# Reading a minibinder's interface with RimP

The starting design is a helical minibinder of 85 residues with no settled position on its target, a ribosome maturation factor RimP C-terminal domain-containing protein from Mycoplasmatota. All structures and outcomes here come from computation, and none has been measured in the laboratory.

Target sequence: MNWKNLLVNKFGNTIADVKLLKEDGLLILEVTASSTDLKAIEELTKLINEYIDSLDVELDFDSLSVSSPGFKLDYETDELGNHIGEIIDVKLNQNVNKLDSYTGELLEDDDESILLKWNCKGQFRKVRIEKSNIKKARMNIEYASRIK

Starting binder: SREEEKRRIAERIIEAGKSLPGNEDLIEAIIELFKAGHLTVRQLEKFLKAVEKGDVEKIRRLLRALLRQPGIYQMLRERDVLKFQ

Here is the predicted structure of the unmutated complex.
């Protein structure tokens, strides 16, 4: 099924992009809206869902995701200060304490480094990571989605 | 109608979810997403199948995929679903 052609033909310029992602064992149909207005995105999502339901076909994806331009799970290092208190995943260029990655709560963000509180074998500990050593930082969705 | 079909599936999810003690929060999250109009018939069917099989990890994966949507993330955060550590 060519979802980009179907959705762009139906919804026109309200859609900026359509692509398939594989994440967590699922195929996700990711639709990027042209609008950054959350109400417009919610309405577009409803219309896309209604359209897909109307096709009455087997879907070759597991979940639909409609988001604004610029919404992303990945964080730039210079925007990390907006995410203090969040659980994030940090991948490193060079190992720190023999680990190439950390998952933890972002406690501090200063000009050159961040401070994470992470779970070390059942005990919370803190690690300071130089921003120059951050290969990738992202929102940890798995932790958030498992909270009661 | 499509809305009646969704409601019937949601009612089946609630009933089947009674067989998953300790996972009531997952069932509640599914129902809140249904009430907010965020789920298609096919998504509800996927949830129902996972609930009927007792496949808690599949339920969690399906919910996580929906969190990629900013409206869903914000809604669940405001209901304190995302604050647990």
């Amino acid at each position: 099924m060519n979802w980009k052609n179907l959705l762009v033909n139906k919804f026109g310029n309200t859609i900026a992009d359509v692509k398939l992602l594989k994440e967590d064992g699922l195929l996700i149909l990711e639709v990027t809206a042209s609008s950054t207005d959350l109400k417009a995105i919610e309405e577009l999502t409803k219309l896309i869902n209604e359209y897909i339901d109307s096709l009455d076909v087997e879907l070759d994806f597991d979940s639909l995701s409609v988001s604004s331009p610029g919404f992303k799970l990945d964080y730039e290092t210079d925007e990390l200060g907006n995410h203090i208190g969040e659980i994030i995943d940090v991948k490193l260029n060079q190992n720190v304490n023999k680990l190439d990655s950390y998952t933890g709560e972002l406690l501090e963000d200063d000009d050159e480094s961040i401070l994470l509180k992470w779970n070390c074998k059942g005990q919370f500990r803190k690690v300071r990571i130089e921003k120059s050593n951050i290969k990738k930082a992202r929102m940890n969705i798995e932790y958030a989605s498992r909270i009661k | 109608s499509r809305e009646e079909e969704k409601r019937r599936i949601a009612e089946r999810i609630i009933e089947a979810g009674k067989s998953l003690p300790g996972n009531e929060d997952l069932i509640e999250a599914i129902i809140e997403l249904f009430k907010a109009g965020h789920l298609t018939v096919r998504q509800l069917e996927k949830f129902l199948k996972a609930v009927e099989k007792g496949d808690v990890e599949k339920i969690r994966r399906l919910l996580r995929a929906l969190l990629r949507q900013p409206g869903i993330y914000q809604m669940l955060r405001e209901r304190d679903v995302l604050k647990f550590q």

Each round makes substitutions in the best binder so far, called the parent, and is judged against it.

## Round 1

Arginine 2 goes to leucine in helix 1, arginine 61 to aspartate in helix 4, and lysine 83 to arginine in the tail. None has a definite partner in the parent. The modelled interaction gets weaker. The binder has lost positive charge, but with its placement still uncertain, no contact explains the result.

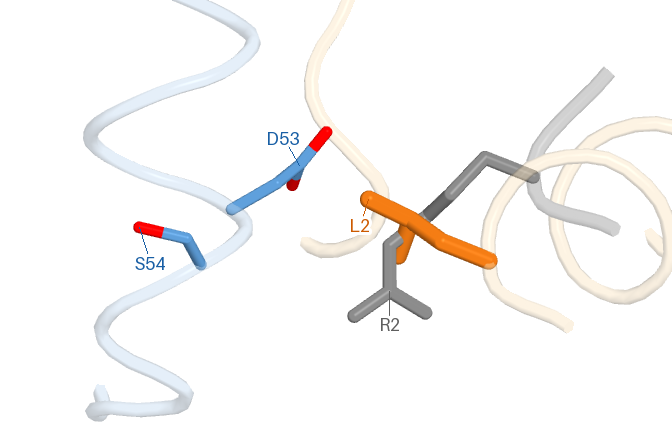
Arginine 2 to leucine, with the old side chain gray, the new one orange, and target Asp53 and Ser54 blue. The close-ups each come from a single predicted structure, whose polar contacts are dashed; the text goes by what most predictions agree on, which may be fewer bonds.

## Round 2

The substitutions are lysine 46 to glutamate in helix 3, with arginine 61 to asparagine and leucine 66 to glutamate in helix 4, all at sites without assignable contacts. The result is a weaker modelled interaction and still no clear pose. The shift toward negative charge or the loss of a nonpolar side chain could be responsible.

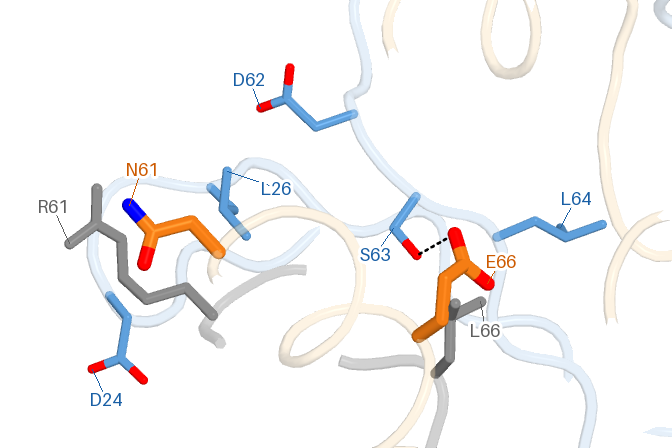
Arginine 61 to asparagine and leucine 66 to glutamate, with target Asp24, Leu26, Asp62 and Leu64.

## Round 3

Tyrosine 73 to lysine replaces an aromatic ring in helix 5, its partners unknown, with a flexible cation. The modelled interaction is essentially unchanged. The binder remains unplaced, and the ring seems to contribute little in this parent.

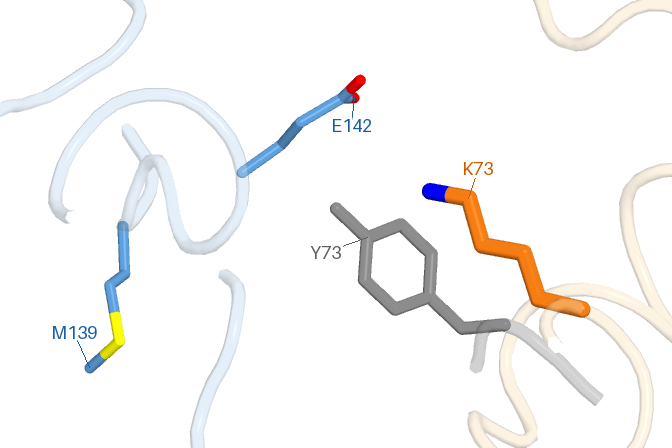
Tyrosine 73 to lysine, with target Met139 and Glu142.

## Round 4

Glutamine 69 to tyrosine falls in the loop between helices 4 and 5, where the glutamine has no reliable contacts. The modelled interaction holds about level. Exchanging the amide for a bulky phenol does not settle the binder on the target.

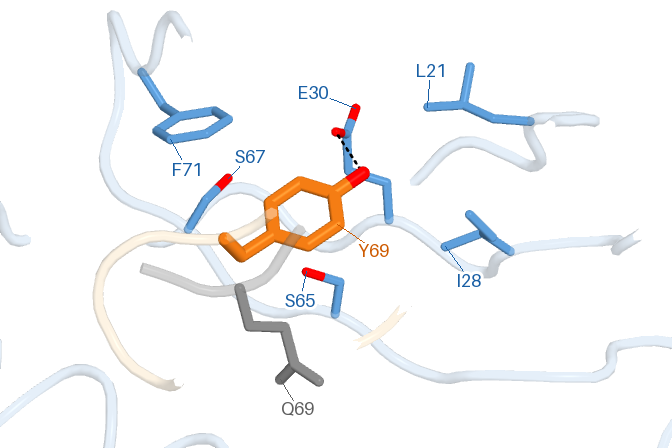
Glutamine 69 to tyrosine, with the old binder laid onto the new pose and target Leu21, Ile28, Glu30 and Phe71 shown.

## Round 5

Threonine 40 to arginine alters the loop before helix 3, whose position on the target is undefined. This weakens the modelled interaction. A long, charged side chain may suit the loop less than a short polar one, though there is no dependable pose to check that against.

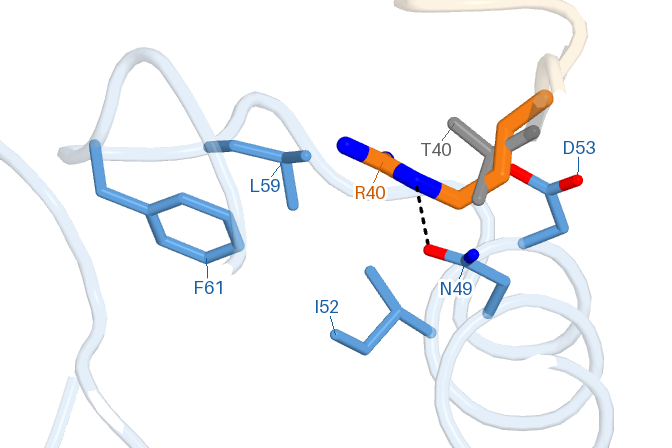
Threonine 40 to arginine, with target Asn49, Ile52, Asp53, Leu59 and Phe61.

## Round 6

Basic residues without established partners change together: arginine 2 to aspartate and lysine 6 to methionine in helix 1, and lysine 46 to isoleucine in helix 3. The modelled interaction comes out weaker, with the docking unresolved. As in rounds 1 and 2, removing positive charge may be costly against a target rich in carboxylates.

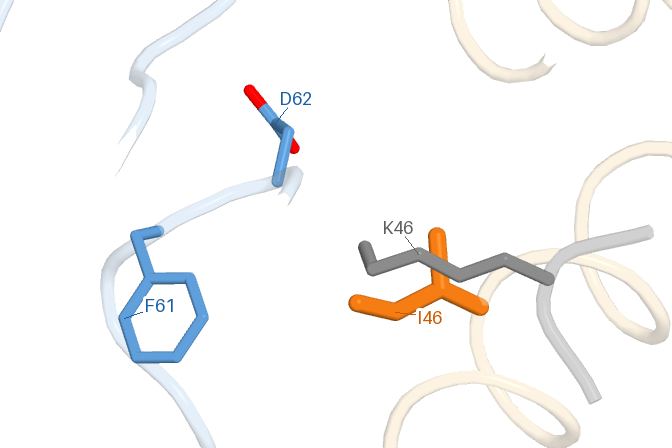
Lysine 46 to isoleucine, with target Phe61 and Asp62.

## Round 7

Valine 41 to histidine in helix 3 comes with leucine 66 to glutamine and arginine 68 to tryptophan in helix 4. What the old residues touch is uncertain. Together they give a weaker modelled interaction, and no trustworthy contacts emerge to say which substitution matters.

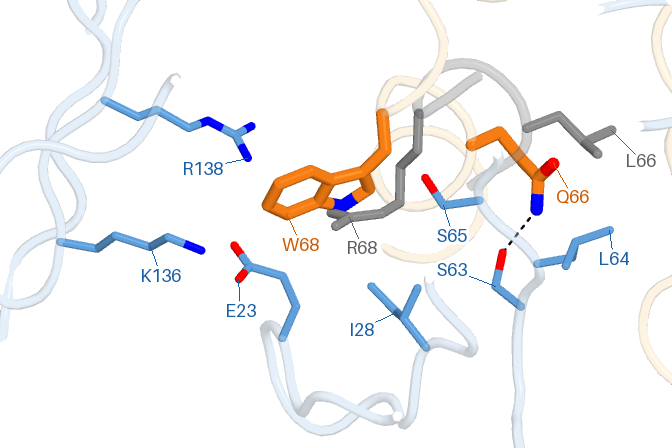
Arginine 68 to tryptophan and leucine 66 to glutamine, with target Glu23, Ile28, Ser65 and Arg138.

## Round 8

Alanine 65 goes to glutamine in helix 4, while the tail takes leucine 82 to tryptophan and lysine 83 to leucine, again with no defined contacts beforehand. The modelled interaction loses strength. Added bulk or lost charge might account for it, but the binder is too poorly placed to tell.

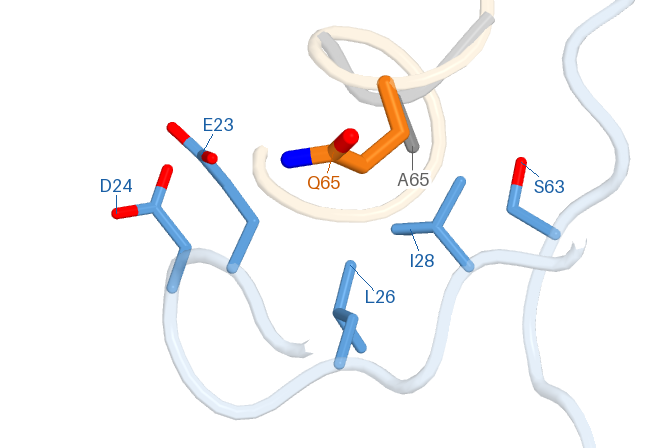
Alanine 65 to glutamine, with target Glu23, Asp24, Leu26, Ile28 and Ser63.

## Round 9

Arginine 61 to lysine is a conservative substitution at a helix 4 site with no known partner. It makes little difference to the modelled interaction, and the pose stays unclear. Keeping the charge may be enough: the variants that lost it in rounds 1 and 2 fare worse, although both carry other changes.

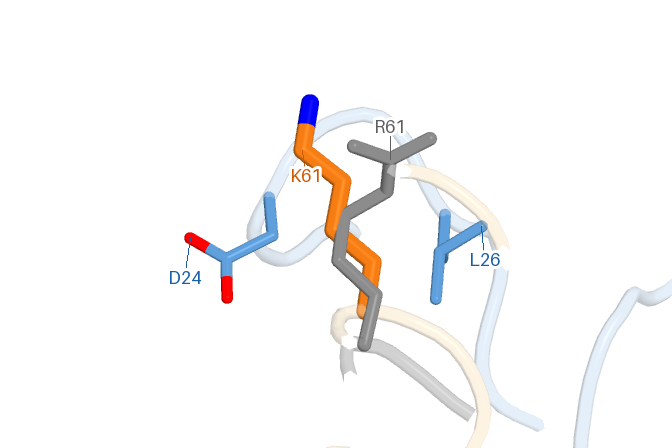
Arginine 61 to lysine, with target Asp24 and Leu26.

## Round 10

Alanine 65 to glycine removes a methyl group from helix 4, with no target contact yet attributable to it. The modelled interaction weakens. No firm pose appears; glycine may loosen the helix, though that would not explain the glutamine-containing variant of round 8.

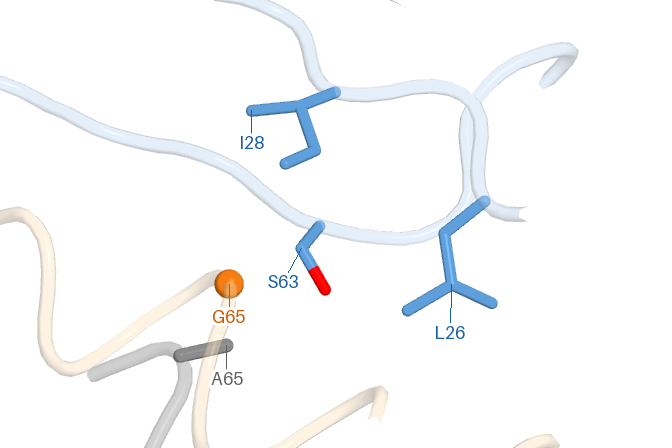
Alanine 65 to glycine, with target Leu26, Ile28 and Ser63.

## Round 11

This round combines lysine 46 to glutamine in helix 3, arginine 64 to lysine in helix 4, and leucine 82 to glutamine in the tail, none with clear partners. A weaker modelled interaction follows. The placement remains ambiguous, so contacts offer no explanation, though each combination that removes binder Lys46 has lost ground.

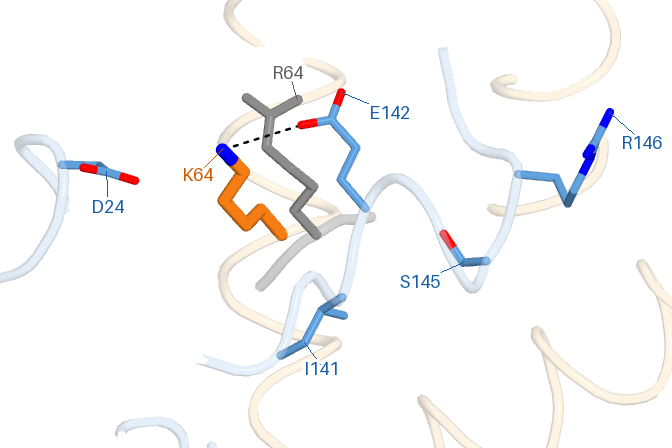
Arginine 64 to lysine, with target Asp24, Ile141, Glu142, Ser145 and Arg146.

## Round 12

Aspartate 25 to glutamate in helix 2 joins arginine 64 to lysine and arginine 68 to serine in helix 4, all with undetermined contacts. The modelled interaction stays much the same, and the binder is still adrift. Lys64 is tolerated here, which tentatively points to the other substitutions in round 11.

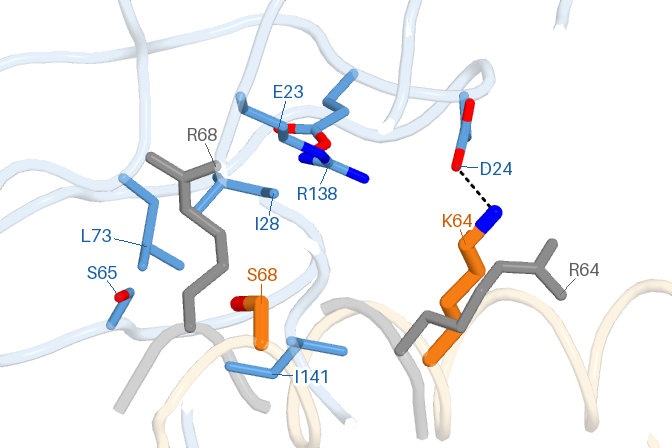
Arginine 68 to serine and arginine 64 to lysine, with target Glu23, Asp24, Ser65 and Arg138.

## Round 13

Glutamine 69 to asparagine shortens a side chain by one methylene in the loop between helices 4 and 5. The parent is still the starting design, so the glutamine has no assignable partner. The modelled interaction gets far stronger, and this variant becomes the parent.

The binder now has a defined pose. Its Asn69 hydrogen-bonds to target Thr45 and to the backbone of target Val66, and also rests against that valine, linking a target helix to a strand. The shorter side chain probably holds its amide at the right distance for these partners, a fit that neither the more flexible glutamine nor the bulky tyrosine of round 4 seems to achieve.

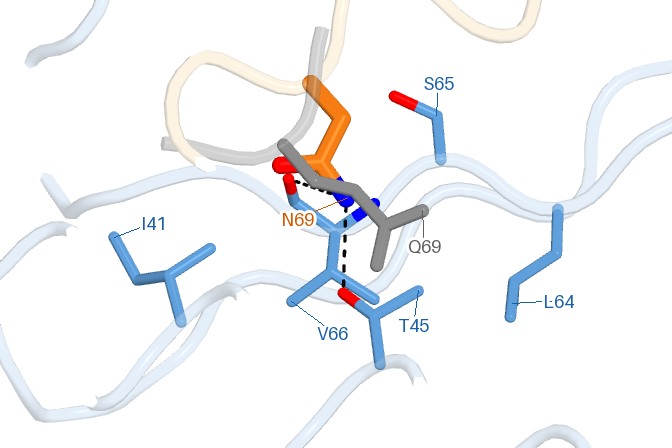
Glutamine 69 to asparagine, with target Ile41, Thr45, Leu64, Ser65 and Val66.

## Round 14

Threonine 40 goes to asparagine in the loop before helix 3, with tyrosine 73 to phenylalanine and glutamine 74 to glutamate in helix 5. In the parent, Thr40 lies against target Asn49, Ile52 and Asp53, Tyr73 grazes target Asn140, and Gln74 leans on target Leu38. The modelled interaction strengthens, and all three substitutions are carried forward.

Binder Asn40 packs against target Asn49 and hydrogen-bonds to it. Phe73 has no persistent partner, and Glu74 keeps the contact with target Leu38. Elsewhere, binder Val41 and Arg68 gain packing on target Asp53 and Ser65 respectively, while binder Phe84 leaves target Ile87. The amide pairing at position 40 is a plausible source of the gain, consistent with arginine faring poorly there, but its contribution is not isolated.

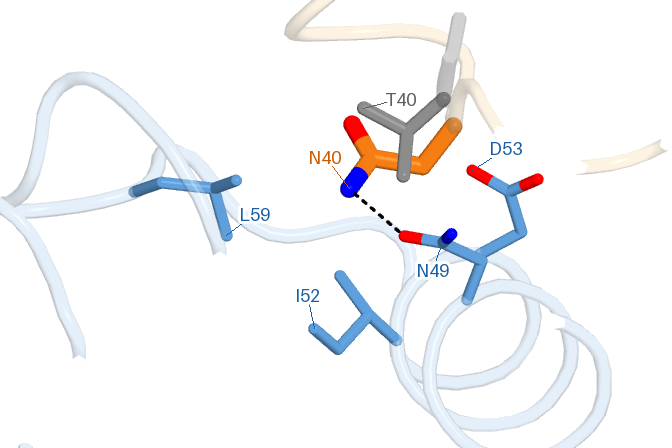
Threonine 40 to asparagine, with target Asn49, Ile52, Asp53 and Leu59.

## Round 15

Arginine 2 to tyrosine in helix 1 accompanies proline 70 to glutamate and arginine 77 to glutamate in helix 5. Arg2 lies along target Asp53 and Asp56, hydrogen-bonding to the backbone of the first and forming a salt bridge with the second. Pro70 nestles against target Leu38, Ser67 and Phe71, and Arg77 has no lasting contact. The modelled interaction gets weaker.

Tyr2 touches target Asp53 and Ser54 but loses the arginine's polar bonds. Glu70 keeps the proline's neighbours and adds hydrogen bonds to target Val66 and Ser68, while Glu77 only brushes target Ser145 and Lys148. Binder Arg64 gains a salt bridge to target Glu142, but binder Asn69 loses its bond to the target Val66 backbone. The losses at positions 2 and 69 may outweigh the additions.

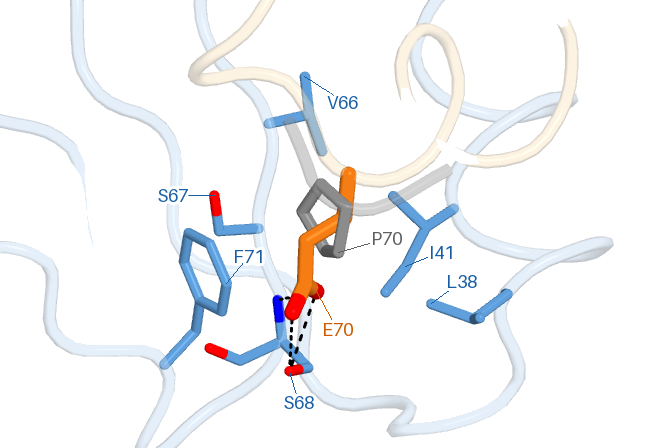
Proline 70 to glutamate, with target Leu38, Val66, Ser67, Ser68 and Phe71.

## Round 16

Proline 70 to glutamate now comes alone, removing the ring that meets target Leu38, Ser67 and Phe71 at the start of helix 5. Again the modelled interaction is weaker than the parent's.

Glu70 retains that packing, makes a backbone-to-backbone hydrogen bond with target Val66, and bonds to target Ser68. Binder Arg64 reaches target Glu142 and binder Phe73 meets target Ala144, but binder His38 loses its hydrogen bond to target Glu42, and binder Arg68 its packing on target Ser65. Proline's rigid, nonpolar ring probably suits both the helix start and this partly hydrophobic patch. New hydrogen bonds need not repay the cost of stripping water from a carboxylate.

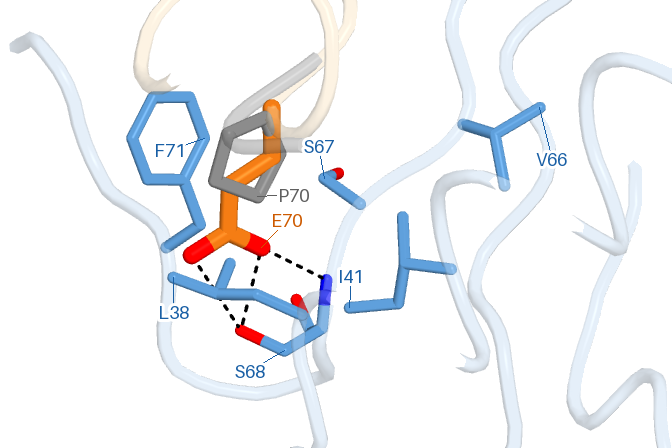
Proline 70 to glutamate, with target Leu38, Ile41, Val66, Ser68 and Phe71.

## Round 17

Glutamine 43 to tryptophan enlarges a helix 3 residue that only skims target Asn49, Asp62, Ser63 and Leu64. The modelled interaction becomes far weaker, and the binder loses its defined pose. There are no new contacts to read, but the indole probably cannot fit where the glutamine lies. Light contact does not necessarily mean spare room.

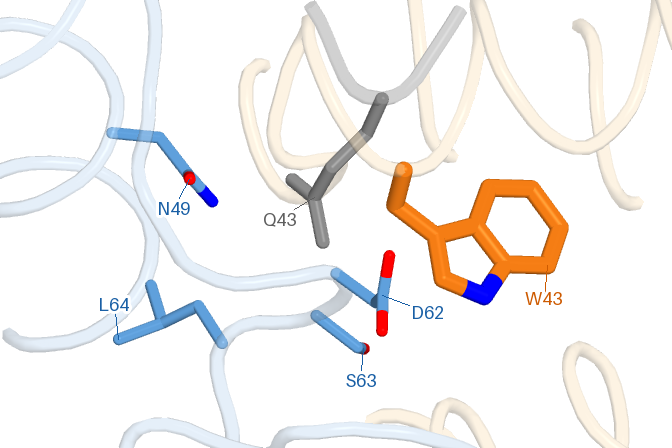
Glutamine 43 to tryptophan, with the variant laid onto the parent's pose beside target Asn49, Asp62, Ser63 and Leu64.

## Round 18

Aspartate 25 to glutamine neutralizes a helix 2 residue with no consistent target contact. The modelled interaction scarcely moves, and the parent is kept. Gln25 finds no regular partner either, which, with the glutamate of round 12, suggests a tolerant position.

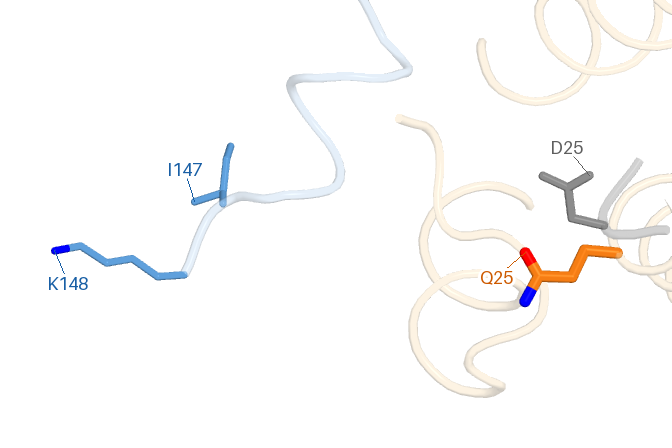
Aspartate 25 to glutamine, with target Ile147 and Lys148.

## Round 19

The substitutions are arginine 2 to isoleucine in helix 1, valine 41 to lysine in helix 3, and isoleucine 72 to lysine in helix 5. Arg2 engages target Asp53 and Asp56, Val41 holds target Asp53 through packing and a backbone hydrogen bond, and Ile72 just reaches target Thr45. The modelled interaction weakens, so the parent stands.

Ile2 merely rests on target Asp53, Lys41 keeps the backbone bond but loses the packing, and Lys72 lies against target Val66. Binder His38 loses contacts with target Glu42 and Lys46, binder Asn69 loses its bond to target Thr45, and binder Glu3 approaches the like-charged target Asp53. These changes probably outweigh additions such as a backbone hydrogen bond from binder Gly37 to target Asn49, though no single substitution can be blamed.

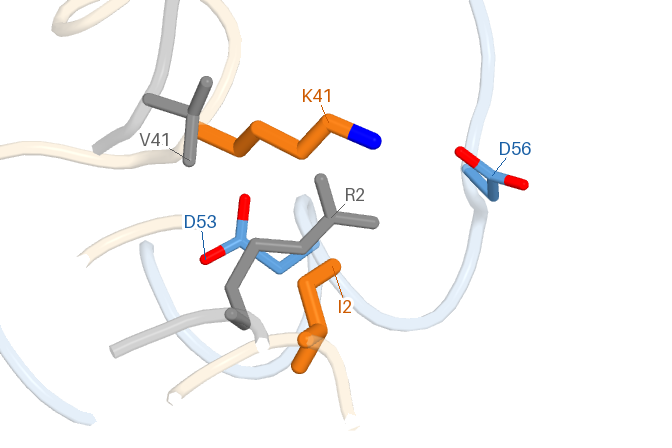
Arginine 2 to isoleucine and valine 41 to lysine, with target Asp53 and Asp56.

## The resulting design

The best design comes from round 14, with Asn69 inherited from round 13 alongside Asn40, Phe73 and Glu74. Its interface is confidently predicted, and its modelled interaction is far stronger than the starting design's.

Final binder: SREEEKRRIAERIIEAGKSLPGNEDLIEAIIELFKAGHLNVRQLEKFLKAVEKGDVEKIRRLLRALLRNPGIFEMLRERDVLKFQ

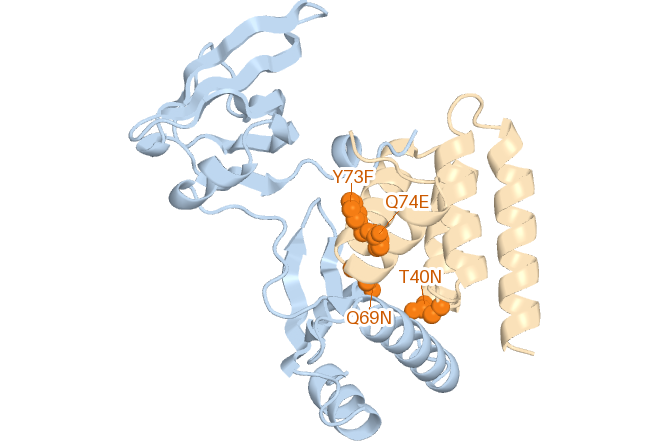
The final complex, with the target pale blue, the binder pale orange, and side chains that differ from the start as orange spheres.

## What this target wants

The predictions most clearly favor asparagine at binder position 69, bridging target Thr45 and Val66, followed by proline at 70 against target Leu38, Ser67 and Phe71. Along the target helix running through Glu42, Asn49 and Asp53, they favor hydrogen bonding and close packing from binder His38, Asn40 and Val41, although Asn40 appears only as part of a group.

The target's acidic residues are met by basic ones. Binder Arg2 pairs with target Asp56, Lys6 with target Asp53, Arg42 with target Asp56 and Glu58, Lys46 with target Asp62, Arg64 with target Asp24, and Arg68 with target Glu23 and Glu30. None of these bridges is tested alone. Nonpolar packing completes the surface, with binder Leu62, Ala65 and Leu67 on target Leu26, Ile28 and Ile141 respectively.

The predictions argue strongly against tryptophan at binder position 43, and also against glutamate at 70 and combinations that remove Arg2. Arginine at 40, glycine at 65 and combinations that remove binder Lys46 are disfavored too, on less certain evidence from designs without a settled pose.